# Editing a minibinder against SinR

The target is the HTH-type transcriptional regulator SinR.

Target sequence: MDNNISIIGLNIKRIRQEKGISAYRLAKEANVGASTISQIESGKRQSLNTKTIEKIANVLGVATDELLSVEEDVEYIVTDVEQTMHLVLSSDELTLDDIEMSAEEKAQLKMAIEIALNSIRKQRKK

Starting binder sequence: SVVFRGRLNMSGMANIMFQNMRRAARQAKEEGKSPEESIAEYQKLAEKFRNPRKRKAWEQAIEELKADVAREEARQ

Predicted starting complex, target first:
């Protein structure tokens, strides 16, 4: 079973818990559907329209981009191979044989991986 | 599943945003919203970012989503 990252759901949960606001109360005060908050926080729903995002941000007392933001120091559960490889290649301090990889070496590896993934996708098309 | 724990650079932030956008756009497409409509909404949301570095990552993610949509359409 694949876990999907819901940026907005993670941010809503974190911020409302910091402020002591239940999912039920947030939904009520933002005038959104009763299950909307639980669905976005669980990842069952992956998006909200702009007006809904703004209403939630307003109730929580934060700027809209705080709901859409990704933090630099993060912990994610990832099952997708392409996402995993992009995260690894985008990390500081990545090593090969205990030697930190240069930007050029990372670009070389990224290109090779993209070719392999496209080949796999092409094979699946048939 | 794999637990990723680390410090993201600009490209890493943009990649996470892109992957989330792709899932959301695919879900929205199943509900009748075109990928172009999803992209337009993400472009509108870029104007709400106060942090320039995060806005730039968001915009980069949009460009990756556009490329993904174009690649998918070329396969049809």
């Amino acid at each position: 079973m694949d876990n999907n990252i819901s940026i907005i759901g993670l941010n809503i949960k974190r911020i409302r818990q910091e402020k002591g606001i239940s999912a039920y109360r947030l939904a009520k005060e933002a005038n959104v559907g009763a299950s909307t908050i639980s669905q976005i926080e669980s990842g069952k729903r992956q998006s909200l329209n702009t007006k809904t995002i703004e209403k939630i941000a307003n109730v929580l007392g934060v700027a809209t981009d705080e709901l859409l933001s990704v933090e630099e120091d993060v912990e994610y559960i990832v099952t997708d191979v392409e996402q995993t490889m992009h995260l690894v290649l985008s990390s500081d301090e990545l090593t090969l044989d205990d030697i930190e990889m240069s930007a050029e070496e990372k670009a070389q590896l990224k290109m090779a991986i993209e070719i392999a993934l496209n080949s796999i996708r092409k094979q699946r098309k048939k | 599943s794999v637990v990723f724990r680390g410090r993201l650079n600009m490209s890493g932030m943009a990649n996470i945003m892109f992957q989330n956008m792709r899932r959301a756009a695919r879900q929205a497409k199943e509900e009748g919203k075109s990928p172009e409509e999803s992209i337009a909404e993400y472009q509108k949301l870029a104007e709400k970012f106060r942090n320039p570095r995060k806005r730039k990552a968001w915009e980069q993610a949009i460009e990756e989503l556009k490329a993904d949509v174009a690649r998918e359409e070329a396969r049809q």

All structures and binding outcomes here are a computer model's predictions, not measurements.

## The binder's strand and first helix

Round 1 tries F4M+A24I, for which the model expects binding to fall. In the starting binder, F4 lies against target V74 and L87 and pairs its backbone with target Y76, while A24 touches target Q46. The variant cannot be placed reliably, so contacts cannot explain the drop. The starting binder remains the parent sequence, the best design so far, which changes only when a round improves on it.

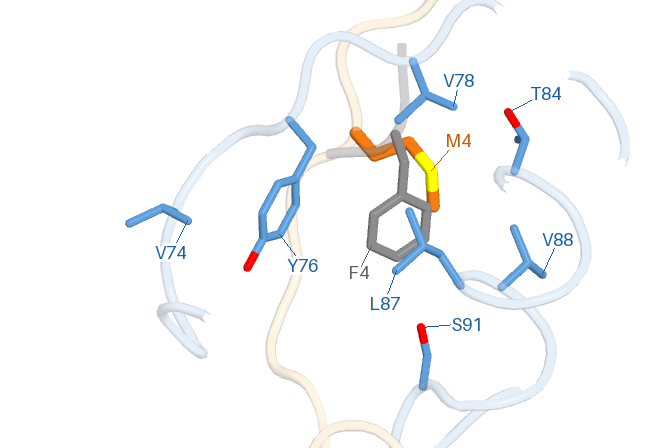
F4M is shown among target V74, Y76 and L87, with the old side chain gray, the new one orange and target residues blue. In every panel, a dashed line is a polar contact in that particular model; the text counts only contacts that most of the models share.

In round 2, the binder bearing I16K+A24R is predicted to fall far short of the parent sequence. Binder I16 nestles among target I7, V70, Y76 and L87. Burying lysine's charge there is probably costly, but the variant has no dependable structure, and A24R may contribute.

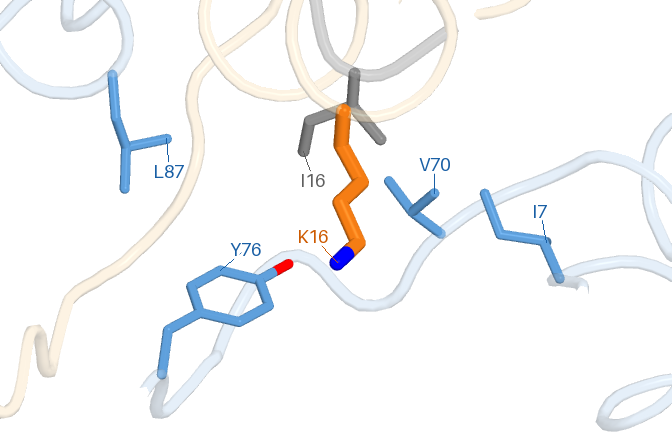
I16K is shown with target I7, V70, Y76 and L87.

When round 3 introduces M13F+I16V, predicted binding is essentially unchanged. Binder F13 reaches target V70 as well as E72, while the shorter V16 loses target L87 but keeps its other three partners. Both edits may be harmless, or they may offset each other. Neither is kept.

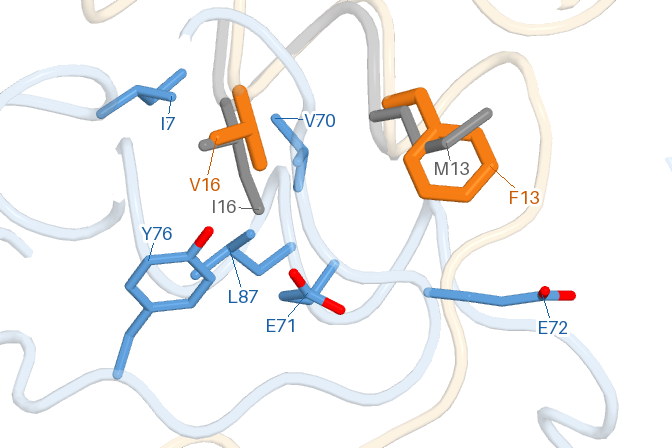
M13F+I16V is shown with target I7, V70, E72, Y76 and L87.

With N15Y+Q27E in round 4, the binder is predicted to bind more avidly. Binder Y15 adds target Q83 to the existing H86 contact. At binder position 27, hydrogen bonds shift from the backbone of target K44 and Q46 to that of Q46 and S47, and packing spreads along the loop. A carboxylate suits backbone NH groups, though either edit could supply the gain. Both enter the parent sequence.

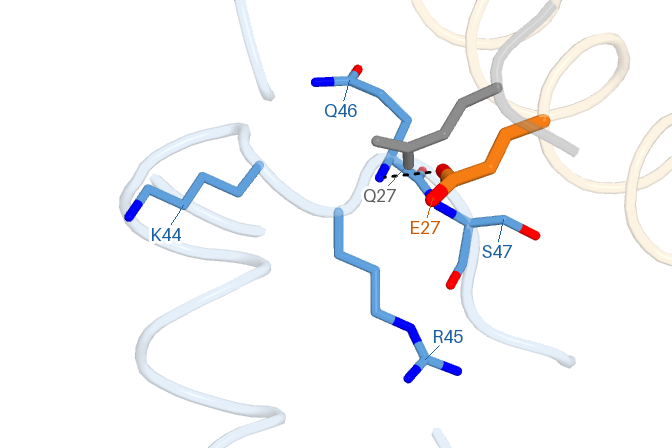
Q27E is shown beside target K44, R45, Q46 and S47.

## Around target L68 and I7

For F49L in round 5, the model expects binding to fall. Binder L49 touches target D65 and L68 just as F49 does, so the partners alone do not explain it. Leucine may cover this surface less fully than an aromatic ring, and neighbouring binder R50 loses its salt bridge to target E66.

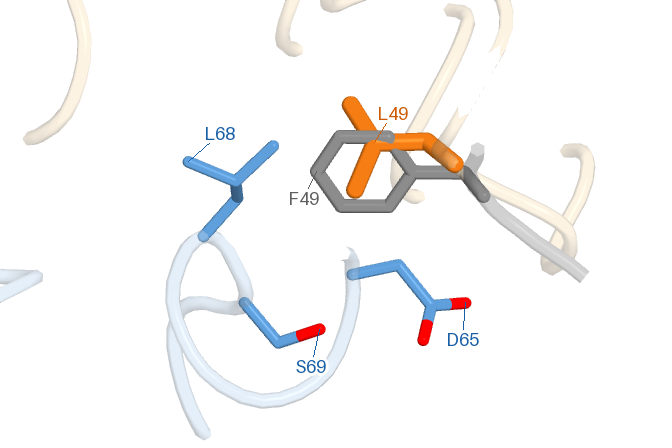
F49L is shown with target D65, L68 and S69.

In round 6, the binder bearing N20D outperforms the parent sequence in the model and replaces it. Binder N20 hydrogen-bonds to the backbone of target I5, whereas D20 bonds to that of target I7 and rests against both S6 and I7. Target I7 lies at the start of a helix, where free NH groups welcome negative charge, so aspartate plausibly acts as a cap.

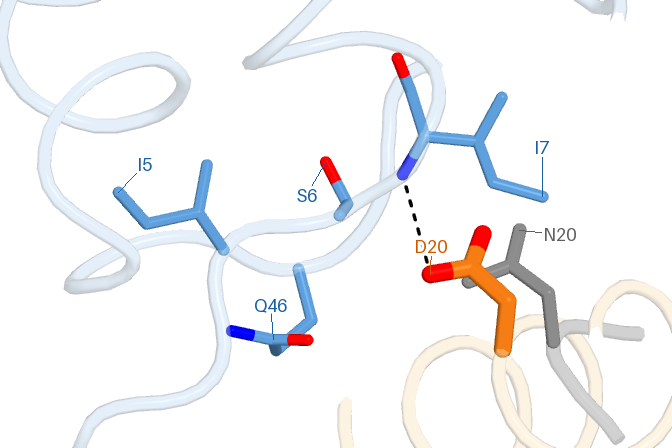
N20D is shown with target I5, S6, I7 and Q46.

When round 7 introduces D20E+E27K+E41D, predicted binding is greatly weakened. Binder E20 keeps the aspartate's contacts, and position 41 only grazes the target before and after. Binder K27, however, loses the whole grip on target R45, Q46 and S47. Lysine's inability to accept hydrogen bonds is a likely cause, although the extra length at position 20 may also cost something.

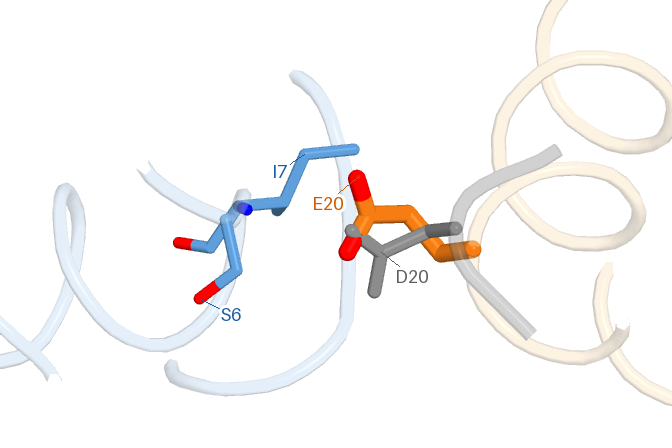
D20E is shown beside target S6 and I7.

With S11N+D20F in round 8, the binder is expected to bind far less avidly. Binder position 11 stays at the fringe. F20 reaches the target's hydrophobic I7, I8 and L68, but gives up the hydrogen bond to the I7 backbone. Added packing seems a poor substitute for that bond, though S11N is not tested alone.

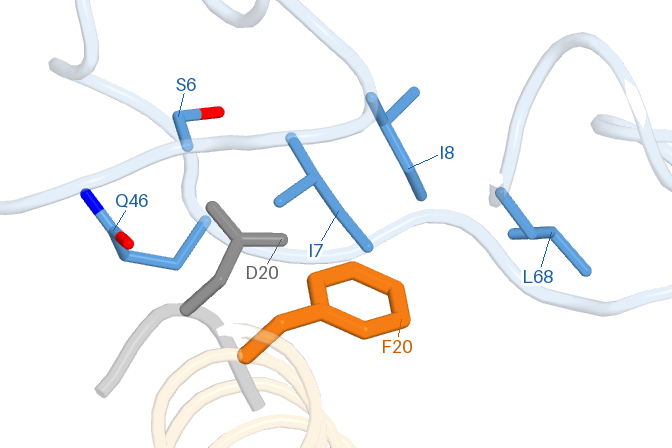
D20F is shown with target S6, I7, I8 and L68.

For S1A+A28F+E41G in round 9, the model expects binding to fall. Binder positions 1 and 41 remain marginal, while F28 gains packing against target S47 and L48, so the contacts offer no clear explanation. Glycine might destabilize the binder's second helix.

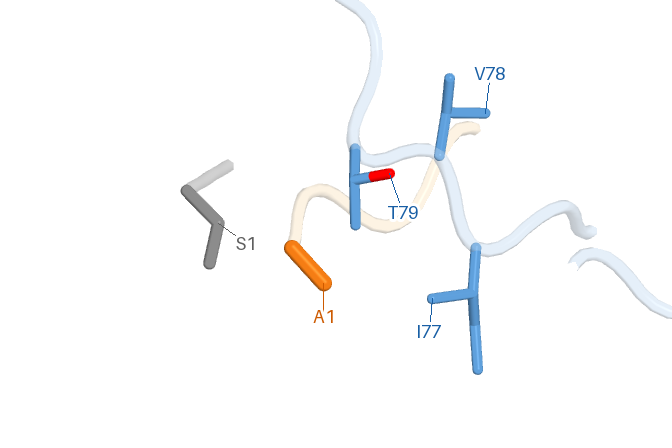
S1A is shown near target I77, V78 and T79.

In round 10, the binder bearing Y15S+D20N is predicted to underperform the parent sequence by a wide margin. Binder S15 loses target Q83 and only brushes H86, and N20 loses the hydrogen bond to the backbone of target I7. Undoing round 6 probably explains part of the drop, with lost packing at position 15 perhaps adding to it.

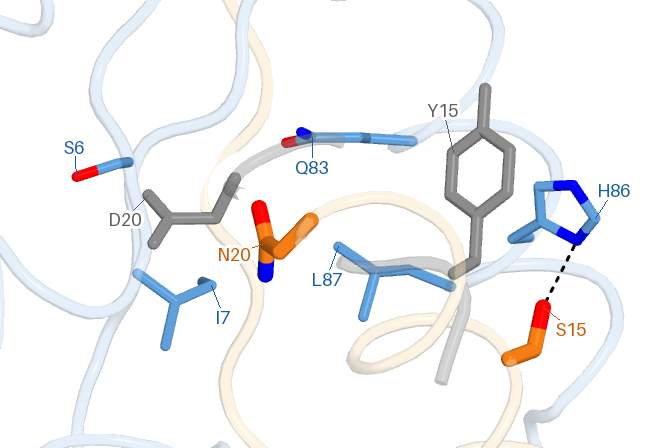
Y15S+D20N is shown with target S6, I7, Q83 and H86.

## The target's acidic patch and the surface around L87

When round 11 introduces K48E+R50E, modelled binding is weakened. In the parent sequence, K48 forms a salt bridge with target E54, and R50 with target D65 and E66. Reversing both charges removes these bridges and puts binder E48 close to target E54. A new hydrogen bond to target T64 apparently cannot compensate.

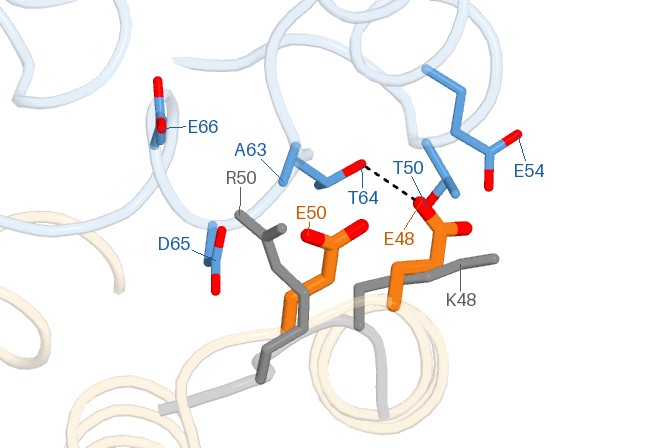
K48E+R50E is shown with target E54, T64, D65 and E66.

With F4Y+L8N in round 12, the binder is predicted to bind less avidly. Binder Y4 keeps its backbone pairing with target Y76 and still touches L87, but loses target V74, V88 and S91. Binder L8 contacts target E72 and V74, whereas N8 finds no lasting partner. Both edits add polarity where hydrophobic packing seems preferable.

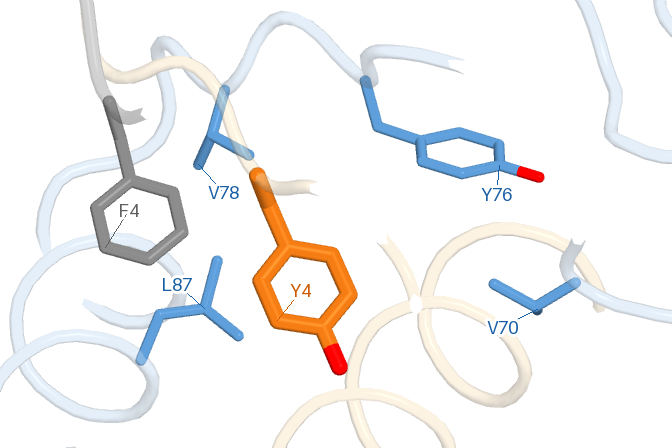
F4Y is shown with target V70, Y76, V78 and L87, with the old binder superimposed on the new pose.

For G6L in round 13, the model expects binding to hold. Binder L6 keeps the backbone hydrogen bond with target V74 and reaches target L87, but binder F4 loses its packing against both. This looks like an even trade, and the parent sequence keeps G6.

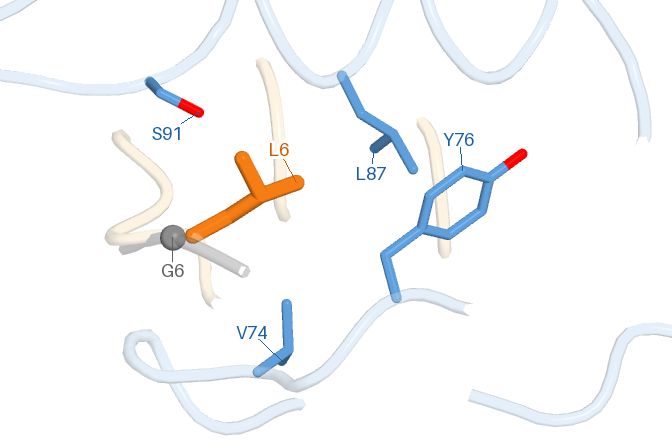
G6L is shown with target V74, Y76, L87 and S91.

In round 14, the binder bearing G12Q+Y15T outperforms the parent sequence in the model, and both edits carry forward. Binder G12 hardly reaches the target, whereas Q12 lies against target L87 and hydrogen-bonds to its backbone. Binder T15 keeps target Q83, adds L87 and hydrogen-bonds to H86. Replacing glycine may also steady the helix. The credit cannot be divided, but position 15 evidently can do without a ring here.

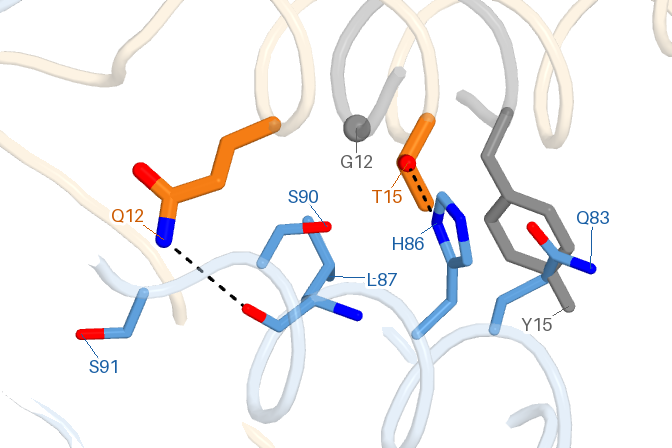
G12Q+Y15T is shown with target Q83, H86, L87 and S90.

## The binder's helices and the interface rim

When round 15 introduces M13I+D20Q+R75W, predicted binding is greatly weakened. Binder I13 still touches target V70, and Q20 keeps the aspartate's contacts. W75 removes a positive charge near target R121 and K125 but makes no stable contact. Losing the charge at binder position 20 is a plausible cause, though it is not isolated, and binder Q19 and E27 also lose hydrogen bonds.

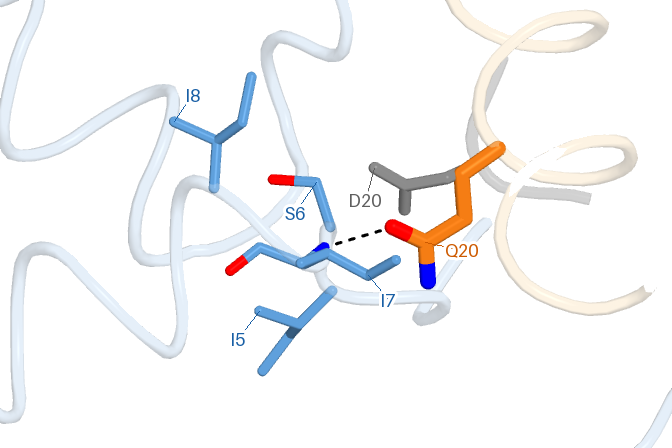
D20Q is shown with target I5, S6, I7 and I8.

With V2I+S11T in round 16, the binder is expected to bind much as before, and neither edit is kept. Binder I2 preserves backbone pairing with target V78 and packing against T84, as suits another branched, strand-friendly residue. Binder T11 exchanges a hydrogen bond to target S90 for packing against it.

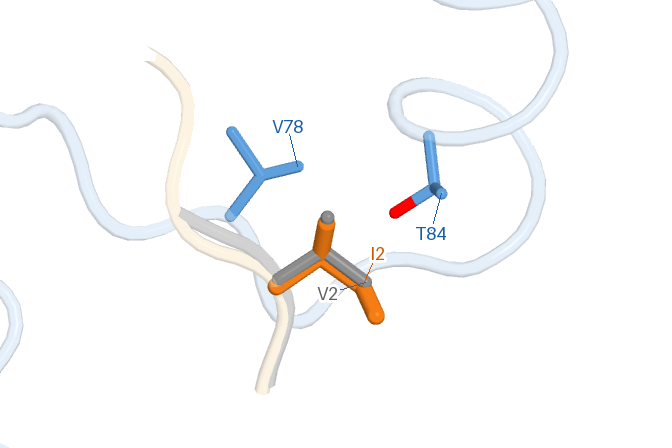
V2I is shown with target V78 and T84.

For A28Q+K48I+F49W in round 17, the model expects binding to rise, and all three join the parent sequence. Binder Q28 hydrogen-bonds to target S47, which alanine scarcely reaches. Binder I48 gives up the salt bridge to target E54 but lies against T64 and D65, and W49 covers target S69 as well as D65 and L68. A benefit from the larger ring would fit round 5, although any of these edits could contribute.

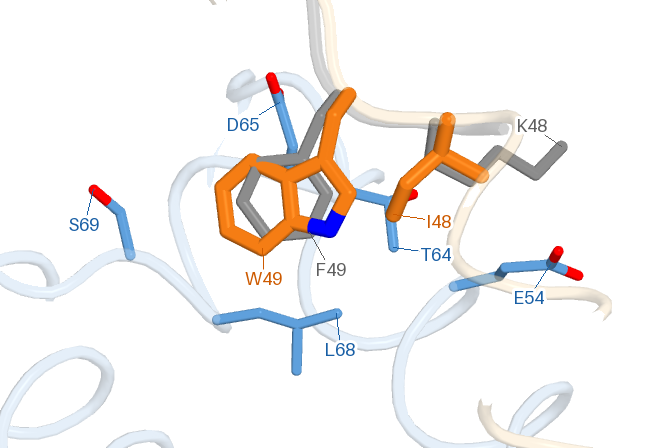
K48I+F49W is shown with target E54, T64, D65, L68 and S69.

In round 18, the binder bearing S1N+K54R is predicted to perform far worse than the parent sequence. Binder K54 hydrogen-bonds to target S69 and forms a salt bridge with E71, while R54 pairs with target E72 instead. Binder N1 settles against target I77, and F4 loses target V78 and L87. Either edit might shift the fit, so preserving charge is no guarantee of preserving contacts.

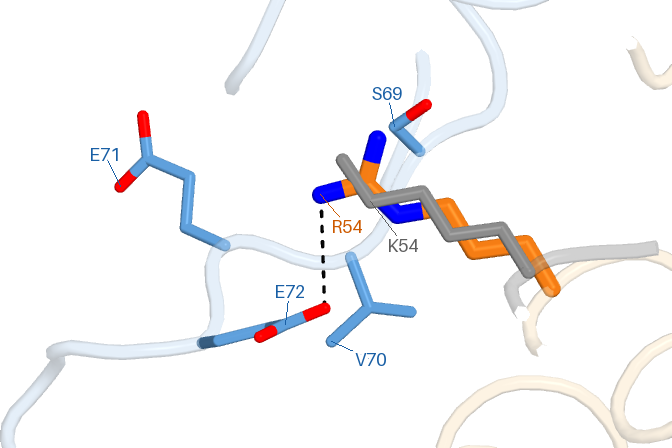
K54R is shown with target S69, V70, E71 and E72.

## The interface as a whole

The best design comes from round 17 and carries G12Q+N15T+N20D+Q27E+A28Q+K48I+F49W relative to the start. Its interface is modelled confidently, and its predicted binding is far better than the starting binder's.

Final binder sequence: SVVFRGRLNMSQMATIMFQDMRRAAREQKEEGKSPEESIAEYQKLAEIWRNPRKRKAWEQAIEELKADVAREEARQ

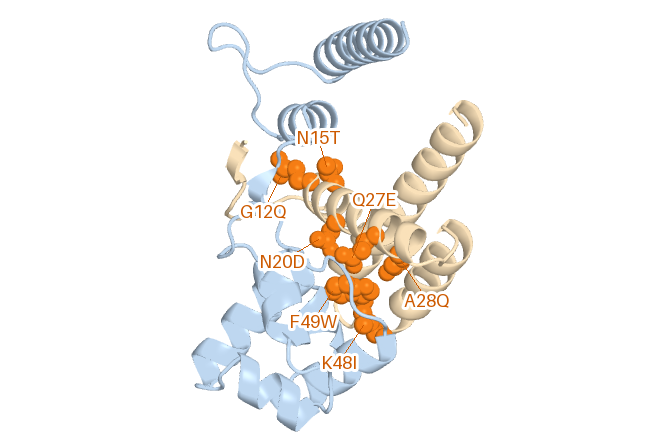
The final complex is shown with the target pale blue, the binder pale orange and side chains that differ from the start as orange spheres.

The predictions favor a binder that combines hydrophobic anchors with hydrogen bonds to SinR's exposed backbone. The clearest preferences, each tested by a single edit, are aspartate over asparagine at binder position 20, beside target I7, and an aromatic ring over leucine at position 49, against target D65 and L68.

Combined edits suggest the rest. They favor hydrophobic residues at binder positions 4, 8 and 16, glutamate at 27 for the target's Q46–S47 loop, and glutamines at 12 and 28 to reach target L87 and S47. Binder T15 and I48 fit well, while R50 and K54 complement target D65, E66 and E71.

The predictions argue against charge at binder position 16, lysine at 27, paired acids at 48 and 50, and possibly glycine within a helix. They also urge caution with conservative swaps: the variant carrying K54R fares far worse, as does every variant that replaces binder D20, although each includes other edits.